A leucine sits exposed on a helix of this target, a greasy side chain ringed by polar and positively charged neighbors. A binder has to cover it while also satisfying that more water-loving surround. The target is a DUF4258 domain-containing protein from bacteria.

Target sequence: MSNAAKKLSKQVLRSSGRTAANNLAEQLFMKQVKSNPLSGAKHLKNIIMNDSRWLASKGWIKMEQTKILKNGSKVVIHFVYNTITRKTADFKFK

That leucine is Leu24. Leu28 lies on the same stretch of helix, along with Gln27, Lys31 and Gln32, while Lys67, Leu69 and Lys70 form a second patch nearby. The binder is a 71-residue minibinder that meets this surface with its second and third helices and the loop after the second.

Starting binder sequence: MSIFFLYELGNLLRYFKYRYGASTRELASMLYQIPDVYEDQNLERKSPEEIRRIIRDIKEVMEEEVRRLRA

Modelled complex:
């Protein structure tokens, strides 16, 4: 396994949660979140940031957006936000 | 709900019927989910350009969903 493949495998293993949407509502909500990530987002302060890509020492925090559909189901999206660079990454369903 | 959004959404649905031969059942299934996602977006206050961007996003997602349903 090449060094690049090892690095990619490590990154995949550290990224928990589902990246693929299961239905149209999830797909649309992910697009909304990616287009305006901080609008109504909640900072998850009790999360330990131990992924080497998203260390708290480098300014990364875990964020959450939630949407409750009329049928009562809940779609939760987590992502990481860098308070220094203002970048977002690692969007996934929980 | 914005009248302009509903008009543009209606045009999009006719496009799917024409372009993909989408059935009434397929369109209803997709439509059932869309209003919930946008209920809190205050569409009545958005500019026509913002609405068109939203419709473009919906179109992209619906094209992916039609392909998945028919795969």
């Amino acid at each position: 396994m090449s060094n690049a493949a090892k690095k990619l495998s490590k990154q995949v293993l550290r990224s928990s949660g589902r990246t693929a949407a299961n239905n149209l509502a999830e797909q649309l909500f992910m697009k909304q979140v990616k287009s305006n990530p901080l609008s109504g987002a909640k900072h998850l302060k009790n999360i330990i940031m131990n992924d080497s890509r998203w260390l708290a020492s480098k300014g990364w925090i875990k964020m959450e957006q939630t949407k409750i559909l009329k049928n009562g189901s809940k779609v939760v999206i987590h992502f990481v936000y860098n308070t220094i660079t203002r970048k977002t990454a690692d969007f996934k369903f929980k | 709900m914005s009248i302009f959004f509903l008009y543009e959404l209606g045009n999009l649905l006719r496009y799917f019927k024409y372009r993909y031969g989408a059935s009434t059942r397929e369109l209803a299934s997709m439509l059932y989910q869309i209003p919930d996602v946008y209920e809190d977006q205050n569409l009545e206050r958005k500019s026509p350009e913002e609405i068109r961007r939203i419709i473009r996003d919906i179109k992209e997602v619906m094209e992916e969903e039609v392909r998945r349903l028919r795969a």

The structures here are computed, and every shift in binding is a prediction, not a measurement. Each candidate is compared with the template, the best design so far.

## Candidate 1: p.Val61Ala

Val61, on the binder's third helix, touches the target's Leu24, Gln27, Leu28 and Lys31. The mutation trims it to alanine.

This candidate is far more likely to bind, by the model, and becomes the template. Ala61 still touches Gln27 and Leu28, and its backbone now hydrogen-bonds to Gln27. The smaller side chain probably lets the helix settle better against the target.

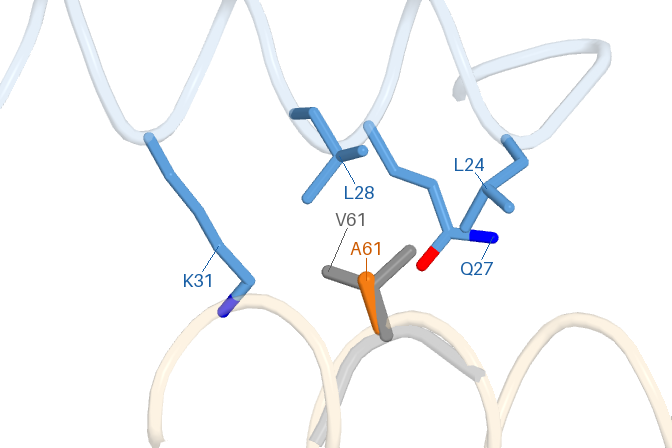
p.Val61Ala, with the old side chain in gray, the new one in orange and the target's Leu24, Gln27, Leu28 and Lys31 in blue. In every panel, a dashed line is a polar contact in that particular model; the text goes by what most predictions agree on, which may be fewer bonds.

## Candidate 2: p.Glu64Val

Glu64, also on the third helix, rests against the target's Gln27. Valine replaces its charged side chain with a short, greasy one.

By the model, the candidate is about as likely to bind as the template, which stays unchanged. Val64 keeps the contact with Gln27, though neighboring Glu65 loses a hydrogen bond to that same residue. The kept contact may roughly offset the lost one.

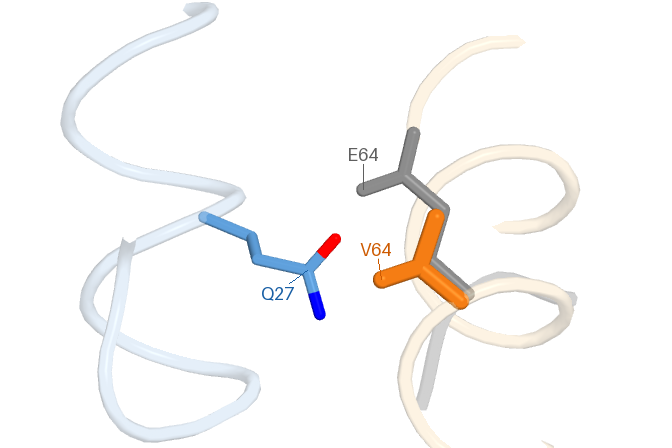
p.Glu64Val beside the target's Gln27.

## Candidate 3: p.Met30Phe, p.Ile34Thr and p.Gln41Ala

Met30 and Ile34, on the binder's second helix, both touch the target's Leu24. Gln41, in the loop that follows, lies against Gln32. The three mutations bring in an aromatic ring, a smaller polar side chain and a bare methyl group.

The model now finds binding far less likely, and the template stands. It gives no reliable placement for the complex, so there are no new contacts to interpret, and the three effects can't be separated here.

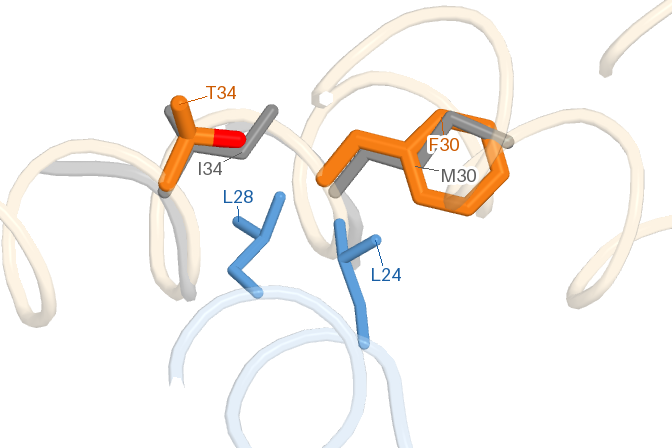
p.Met30Phe and p.Ile34Thr near the target's Leu24 and Leu28.

## Candidate 4: p.Met30Phe

Here the Met30 mutation is tried alone. The template's methionine covers the target's Leu24 with a long, flexible side chain; phenylalanine offers a rigid ring.

Binding is about equally likely, by the model, so the template is kept. Phe30 still covers Leu24, which fits the result: both side chains are large and greasy.

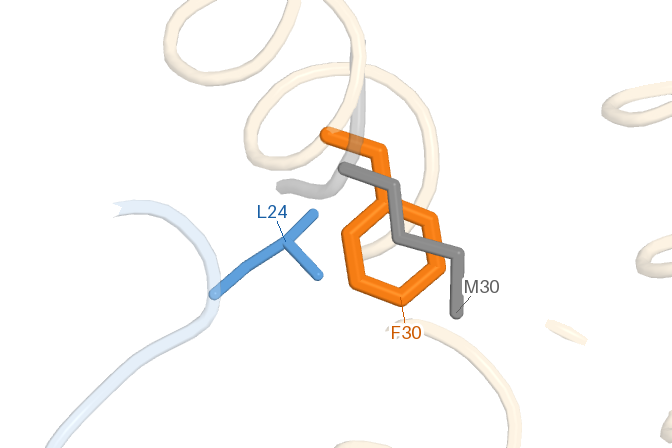
p.Met30Phe at the target's Leu24.

## Candidate 5: p.Ala22Leu, p.Ile34Thr and p.Glu64Val

Ala22 lies in a loop and has no lasting contact with the target. Ile34 touches Leu24, and Glu64 touches Gln27.

This candidate is more likely to bind, by the model, and all three mutations enter the template. Thr34 now meets Leu28, Val64 stays on Gln27, and Leu22 still touches nothing on the target. The binder's Leu31 gains Leu24, while Gln33 loses its contact there and its hydrogen bonds to the backbone of Leu24 and Ala25. These contacts don't clearly explain the gain. p.Glu64Val made little difference alone, so the benefit may lie with the other two mutations or the combination.

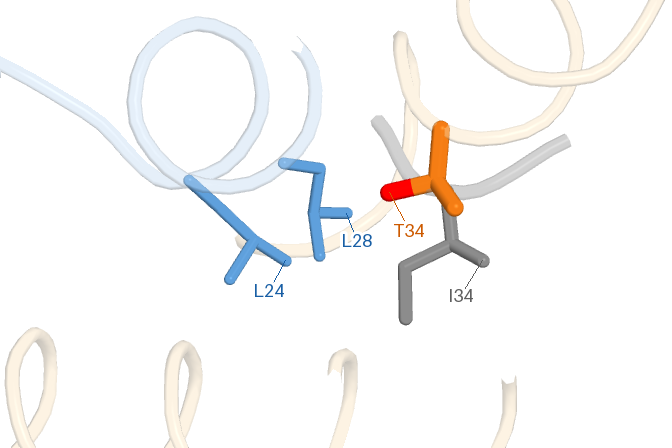
p.Ile34Thr near the target's Leu24 and Leu28.

## Candidate 6: p.Met30Phe, p.Gln41Ala and p.Met62Ile

Met30 and Met62 approach the target's Leu24 from the second and third helices, and Gln41 covers Gln32. The mutations alter all three contacts at once.

The result is far less likely to bind, by the model, and the template remains. With no trustworthy pose, the loss can't be pinned on any one mutation.

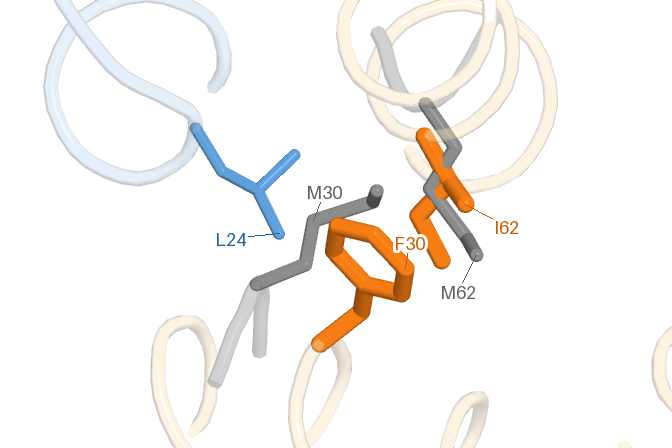
p.Met30Phe and p.Met62Ile around the target's Leu24.

## Candidate 7: p.Met30Phe and p.Gln41Ala

This pair leaves Met62 in place. Again, Met30 starts on the target's Leu24 and Gln41 on Gln32.

By the model, binding is far less likely than with the template, which carries on. The pose is again unreliable. Changing Met62 is therefore not needed for a large loss, but the pair doesn't show which of its two members matters more.

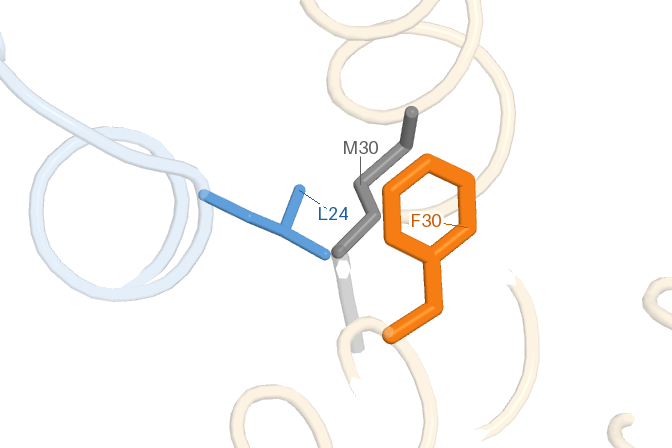
p.Met30Phe at the target's Leu24.

## Candidate 8: p.Arg53Lys and p.Glu65Asp

Both mutations keep the charge and change the side chain. Arg53, on the third helix, only grazes the target's Ser35, while Glu65 rests against Asn23.

The candidate is less likely to bind, by the model, and the template is retained. Lys53 loses its slight contact, and Asp65 trades Asn23 for a hydrogen bond to Gln27. Ala61 gains Leu24, but Met30 loses it and Gln41 loses Gln32. Aspartate's shorter reach may contribute, though the two mutations aren't separated.

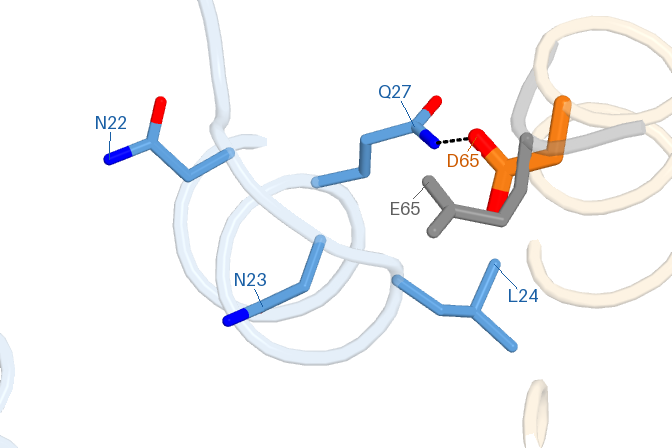
p.Glu65Asp near the target's Asn22, Asn23, Leu24 and Gln27.

## Candidate 9: p.Thr34Ser, p.Glu39Arg and p.Glu60Gln

Thr34 touches the target's Leu28, Glu39 skims Lys70, and Glu60 forms a salt bridge with Lys31. The mutations shave off a methyl group, reverse one charge and neutralize another.

Binding becomes far less likely, by the model; the template is unchanged. No dependable pose emerges. One plausible reason is charge, since two acids near target lysines are gone and one has become positive, but the serine could also matter.

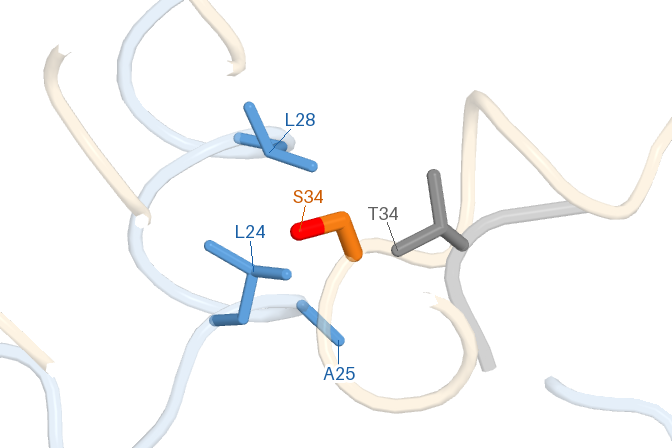
p.Thr34Ser, with the variant laid onto the earlier design's pose, near the target's Leu24, Ala25 and Leu28.

## Candidate 10: p.Met30Phe

The single mutation returns, now on a template carrying Leu22, Thr34 and Val64. Met30 still covers the target's Leu24.

This time the candidate is far less likely to bind, by the model, so methionine stays in the template. Phe30 keeps Leu24, Gln33 regains a hydrogen bond to the backbone of Ala25, Val37 gains Lys67, and Glu65 gains Leu24. In exchange, Leu31 loses Leu24, Asp57 loses Lys31, and Ala61 loses its backbone hydrogen bond to Gln27. The rigid ring may suit this altered setting less well, but the contacts alone don't account for so large a drop.

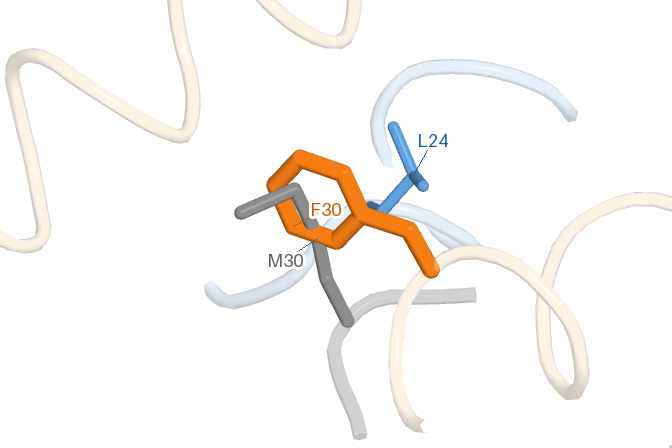
p.Met30Phe at the target's Leu24.

## Candidate 11: p.Gln41Ala and p.Glu63Tyr

Gln41 lies against the target's Gln32. Glu63, on the third helix, has no lasting contact with the target.

By the model, this pair is far less likely to bind, and the template holds. Neither new side chain finds a lasting contact. Ala61 gains Leu24, but Asp40, next to the mutated loop position, loses its salt bridge with Lys67. Losing that charge pairing is a likely part of the cost.

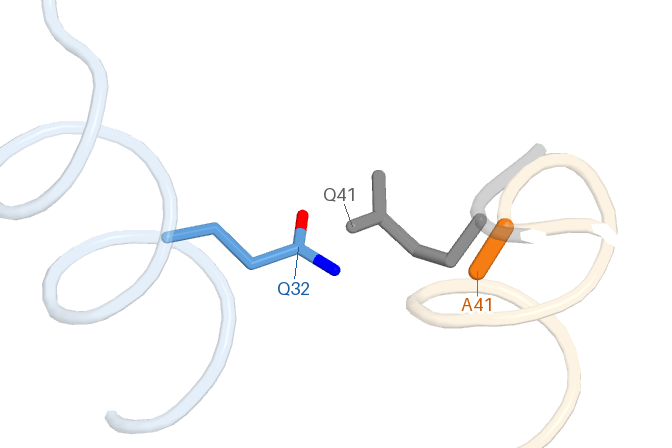
p.Gln41Ala beside the target's Gln32.

## Candidate 12: p.Gln41Ala, p.Arg53Lys and p.Glu63Arg

Gln41 again begins on the target's Gln32 and Arg53 grazes Ser35, while Glu63 touches nothing lasting.

The model rates this candidate far less likely to bind, leaving the template as it was. None of the three new side chains holds a target contact, and the one gain is a hydrogen bond from Gln33 to Asn71. Alanine is probably too short to replace glutamine's contact, though the other mutations may add to the loss.

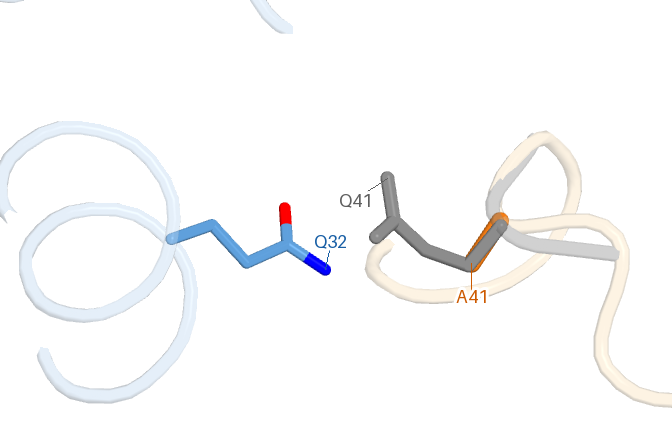
p.Gln41Ala beside the target's Gln32.

## Candidate 13: p.Met62Ile and p.Glu63Tyr

Met62 touches the target's Leu24 from the third helix, and its neighbor Glu63 makes no lasting contact. Isoleucine is greasy like methionine but shorter and branched.

Binding is far less likely, by the model, and the template persists. The complex has no reliable pose. Isoleucine may fit poorly beside Leu24, but tyrosine arrives with it, so the cause stays open.

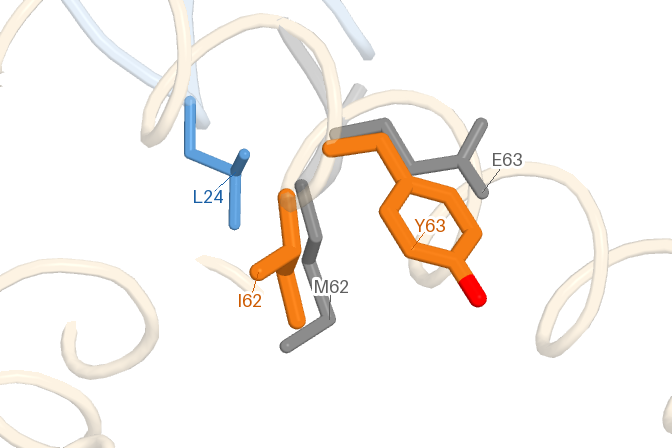
p.Met62Ile and p.Glu63Tyr near the target's Leu24.

## Candidate 14: p.Gln41Ala

Now the loop mutation stands alone. In the template, Gln41 covers the target's Gln32.

The candidate is far less likely to bind, by the model, so glutamine is kept. Ala41 has no lasting contact, and Met30 also loses Leu24. Alanine lacks the length and polar group of glutamine, which probably leaves Gln32 poorly matched. On this template, the single mutation is enough for a large predicted loss.

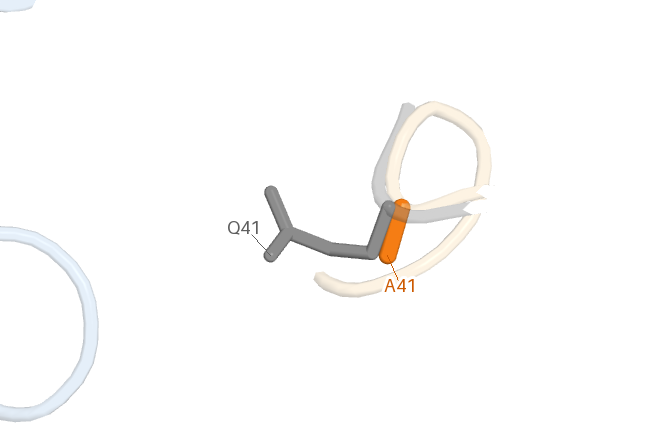
p.Gln41Ala, with the old binder laid onto the new pose and no target residue close enough to be drawn.

## Candidate 15: p.Tyr18Glu and p.Pro35Ile

Neither position has a lasting contact with the target. Tyr18 sits on the binder's first helix and Pro35 within the second.

This pair is more likely to bind, by the model, and both mutations join the template. The new side chains don't touch the target either, so any benefit is indirect. Gln33 recovers its contact with Leu24 and its hydrogen bonds to the backbone of Leu24 and Ala25; Leu31 loses Leu24, and Ala61 loses its backbone hydrogen bond to Gln27. Proline is usually awkward inside a helix, so isoleucine may steady this one, but the pair isn't separated.

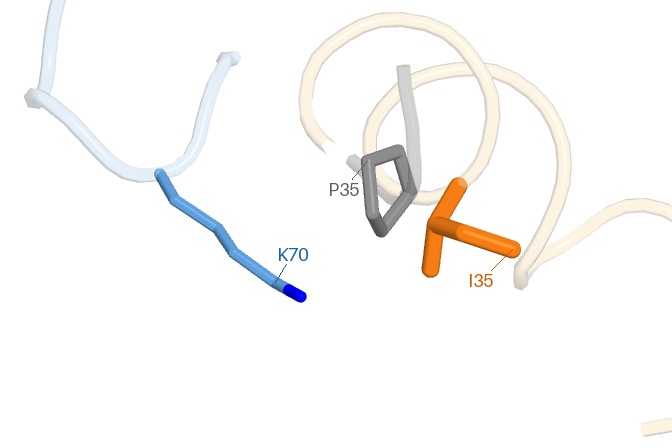
p.Pro35Ile, with the target's Lys70 drawn.

## Candidate 16: p.Gln33Phe, p.Asp36Gln and p.Gln41His

Gln33 touches the target's Leu24 and hydrogen-bonds to the backbone of Leu24 and Ala25. Asp36 touches Leu69 and Lys70 and hydrogen-bonds to Lys70's backbone. Gln41 covers Gln32.

Taken together, the mutations make binding far less likely, by the model, and the template stays put. Phe33 touches Leu24 and Ala25 but can't supply the lost side-chain hydrogen bonds. Gln36 keeps its hydrogen bond but loses Leu69, and His41 both touches and hydrogen-bonds to Gln32. Glu39 gains Lys70, while Val37 loses its backbone hydrogen bond to Gln32. Lost polar pairing at position 33 may be part of the reason.

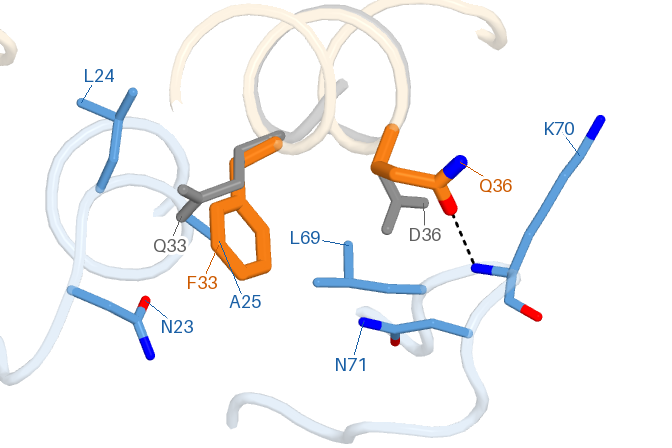
p.Gln33Phe and p.Asp36Gln near the target's Asn23, Leu24, Ala25, Leu69, Lys70 and Asn71.

## Candidate 17: p.Tyr38Phe, p.Asp40Gln and p.Ala61Gly

Tyr38 touches the target's Leu28 and Gln32, Asp40 forms a salt bridge with Lys67, and Ala61 rests on Leu28 and Lys31.

The trio is far less likely to bind, by the model, and doesn't replace the template. Phe38 keeps both contacts, Gln40 has none that last, and Gly61 merely grazes Leu24, Gln27, Leu28 and Lys31. The lost charge pairing with Lys67 offers a plausible reason, but the glycine may matter too.

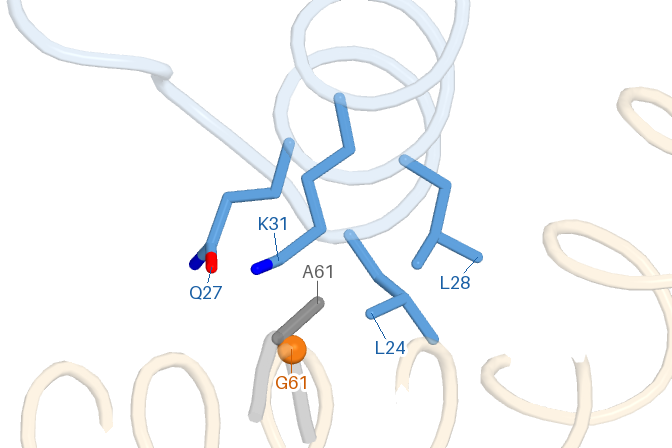
p.Ala61Gly near the target's Leu24, Gln27, Leu28 and Lys31.

## The best design

The best design is the template set by candidate 15. It carries p.Tyr18Glu, p.Ala22Leu, p.Ile34Thr, p.Pro35Ile, p.Val61Ala and p.Glu64Val, and is far more likely to bind than the starting design, by the model.

Final binder sequence: MSIFFLYELGNLLRYFKERYGLSTRELASMLYQTIDVYEDQNLERKSPEEIRRIIRDIKEAMEVEVRRLRA

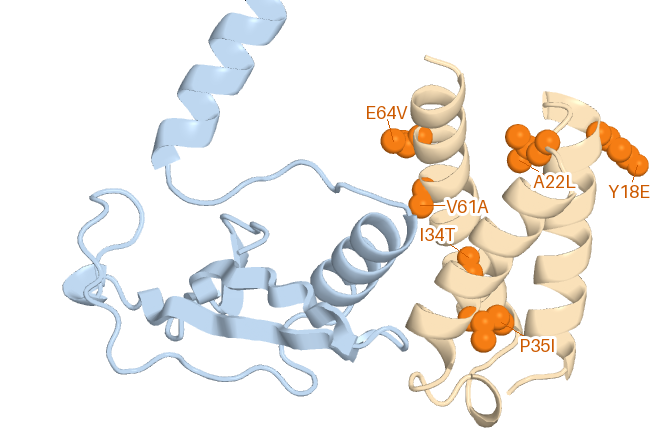
The whole final complex, with the target in pale blue, the binder in pale orange and the side chains that differ from the start as orange spheres.

## What this target wants from a binder

The predictions favor greasy cover over the target's Leu24 and Leu28, framed by well-placed polar and acidic groups. Met30 and Met62 cover Leu24. Phenylalanine at position 30 was neutral in the first setting and costly in a later one, so its effect depends on context. Isoleucine at 62 appeared only in losing combinations. Position 61 favors a small side chain: alanine clearly beat valine, while glycine was tried only in a losing group.

Gln41 is the clearest polar requirement, since alanine there was costly even alone. Gln33 reaches both Leu24 and the nearby backbone, and the one attempt to make it aromatic failed in company. Threonine at 34 and valine at 64 are compatible with the best design, but neither has been shown to drive its gain.

Around the lysines, the predictions favor acids: Asp40 facing Lys67, Glu60 and Asp57 near Lys31, and Glu39 and Asp36 near Lys70. Removing or reversing these charges is best avoided, though every such test included other mutations. Finally, positions 18 and 35 are a reminder that residues away from the interface may matter too, even if their separate contributions remain unknown.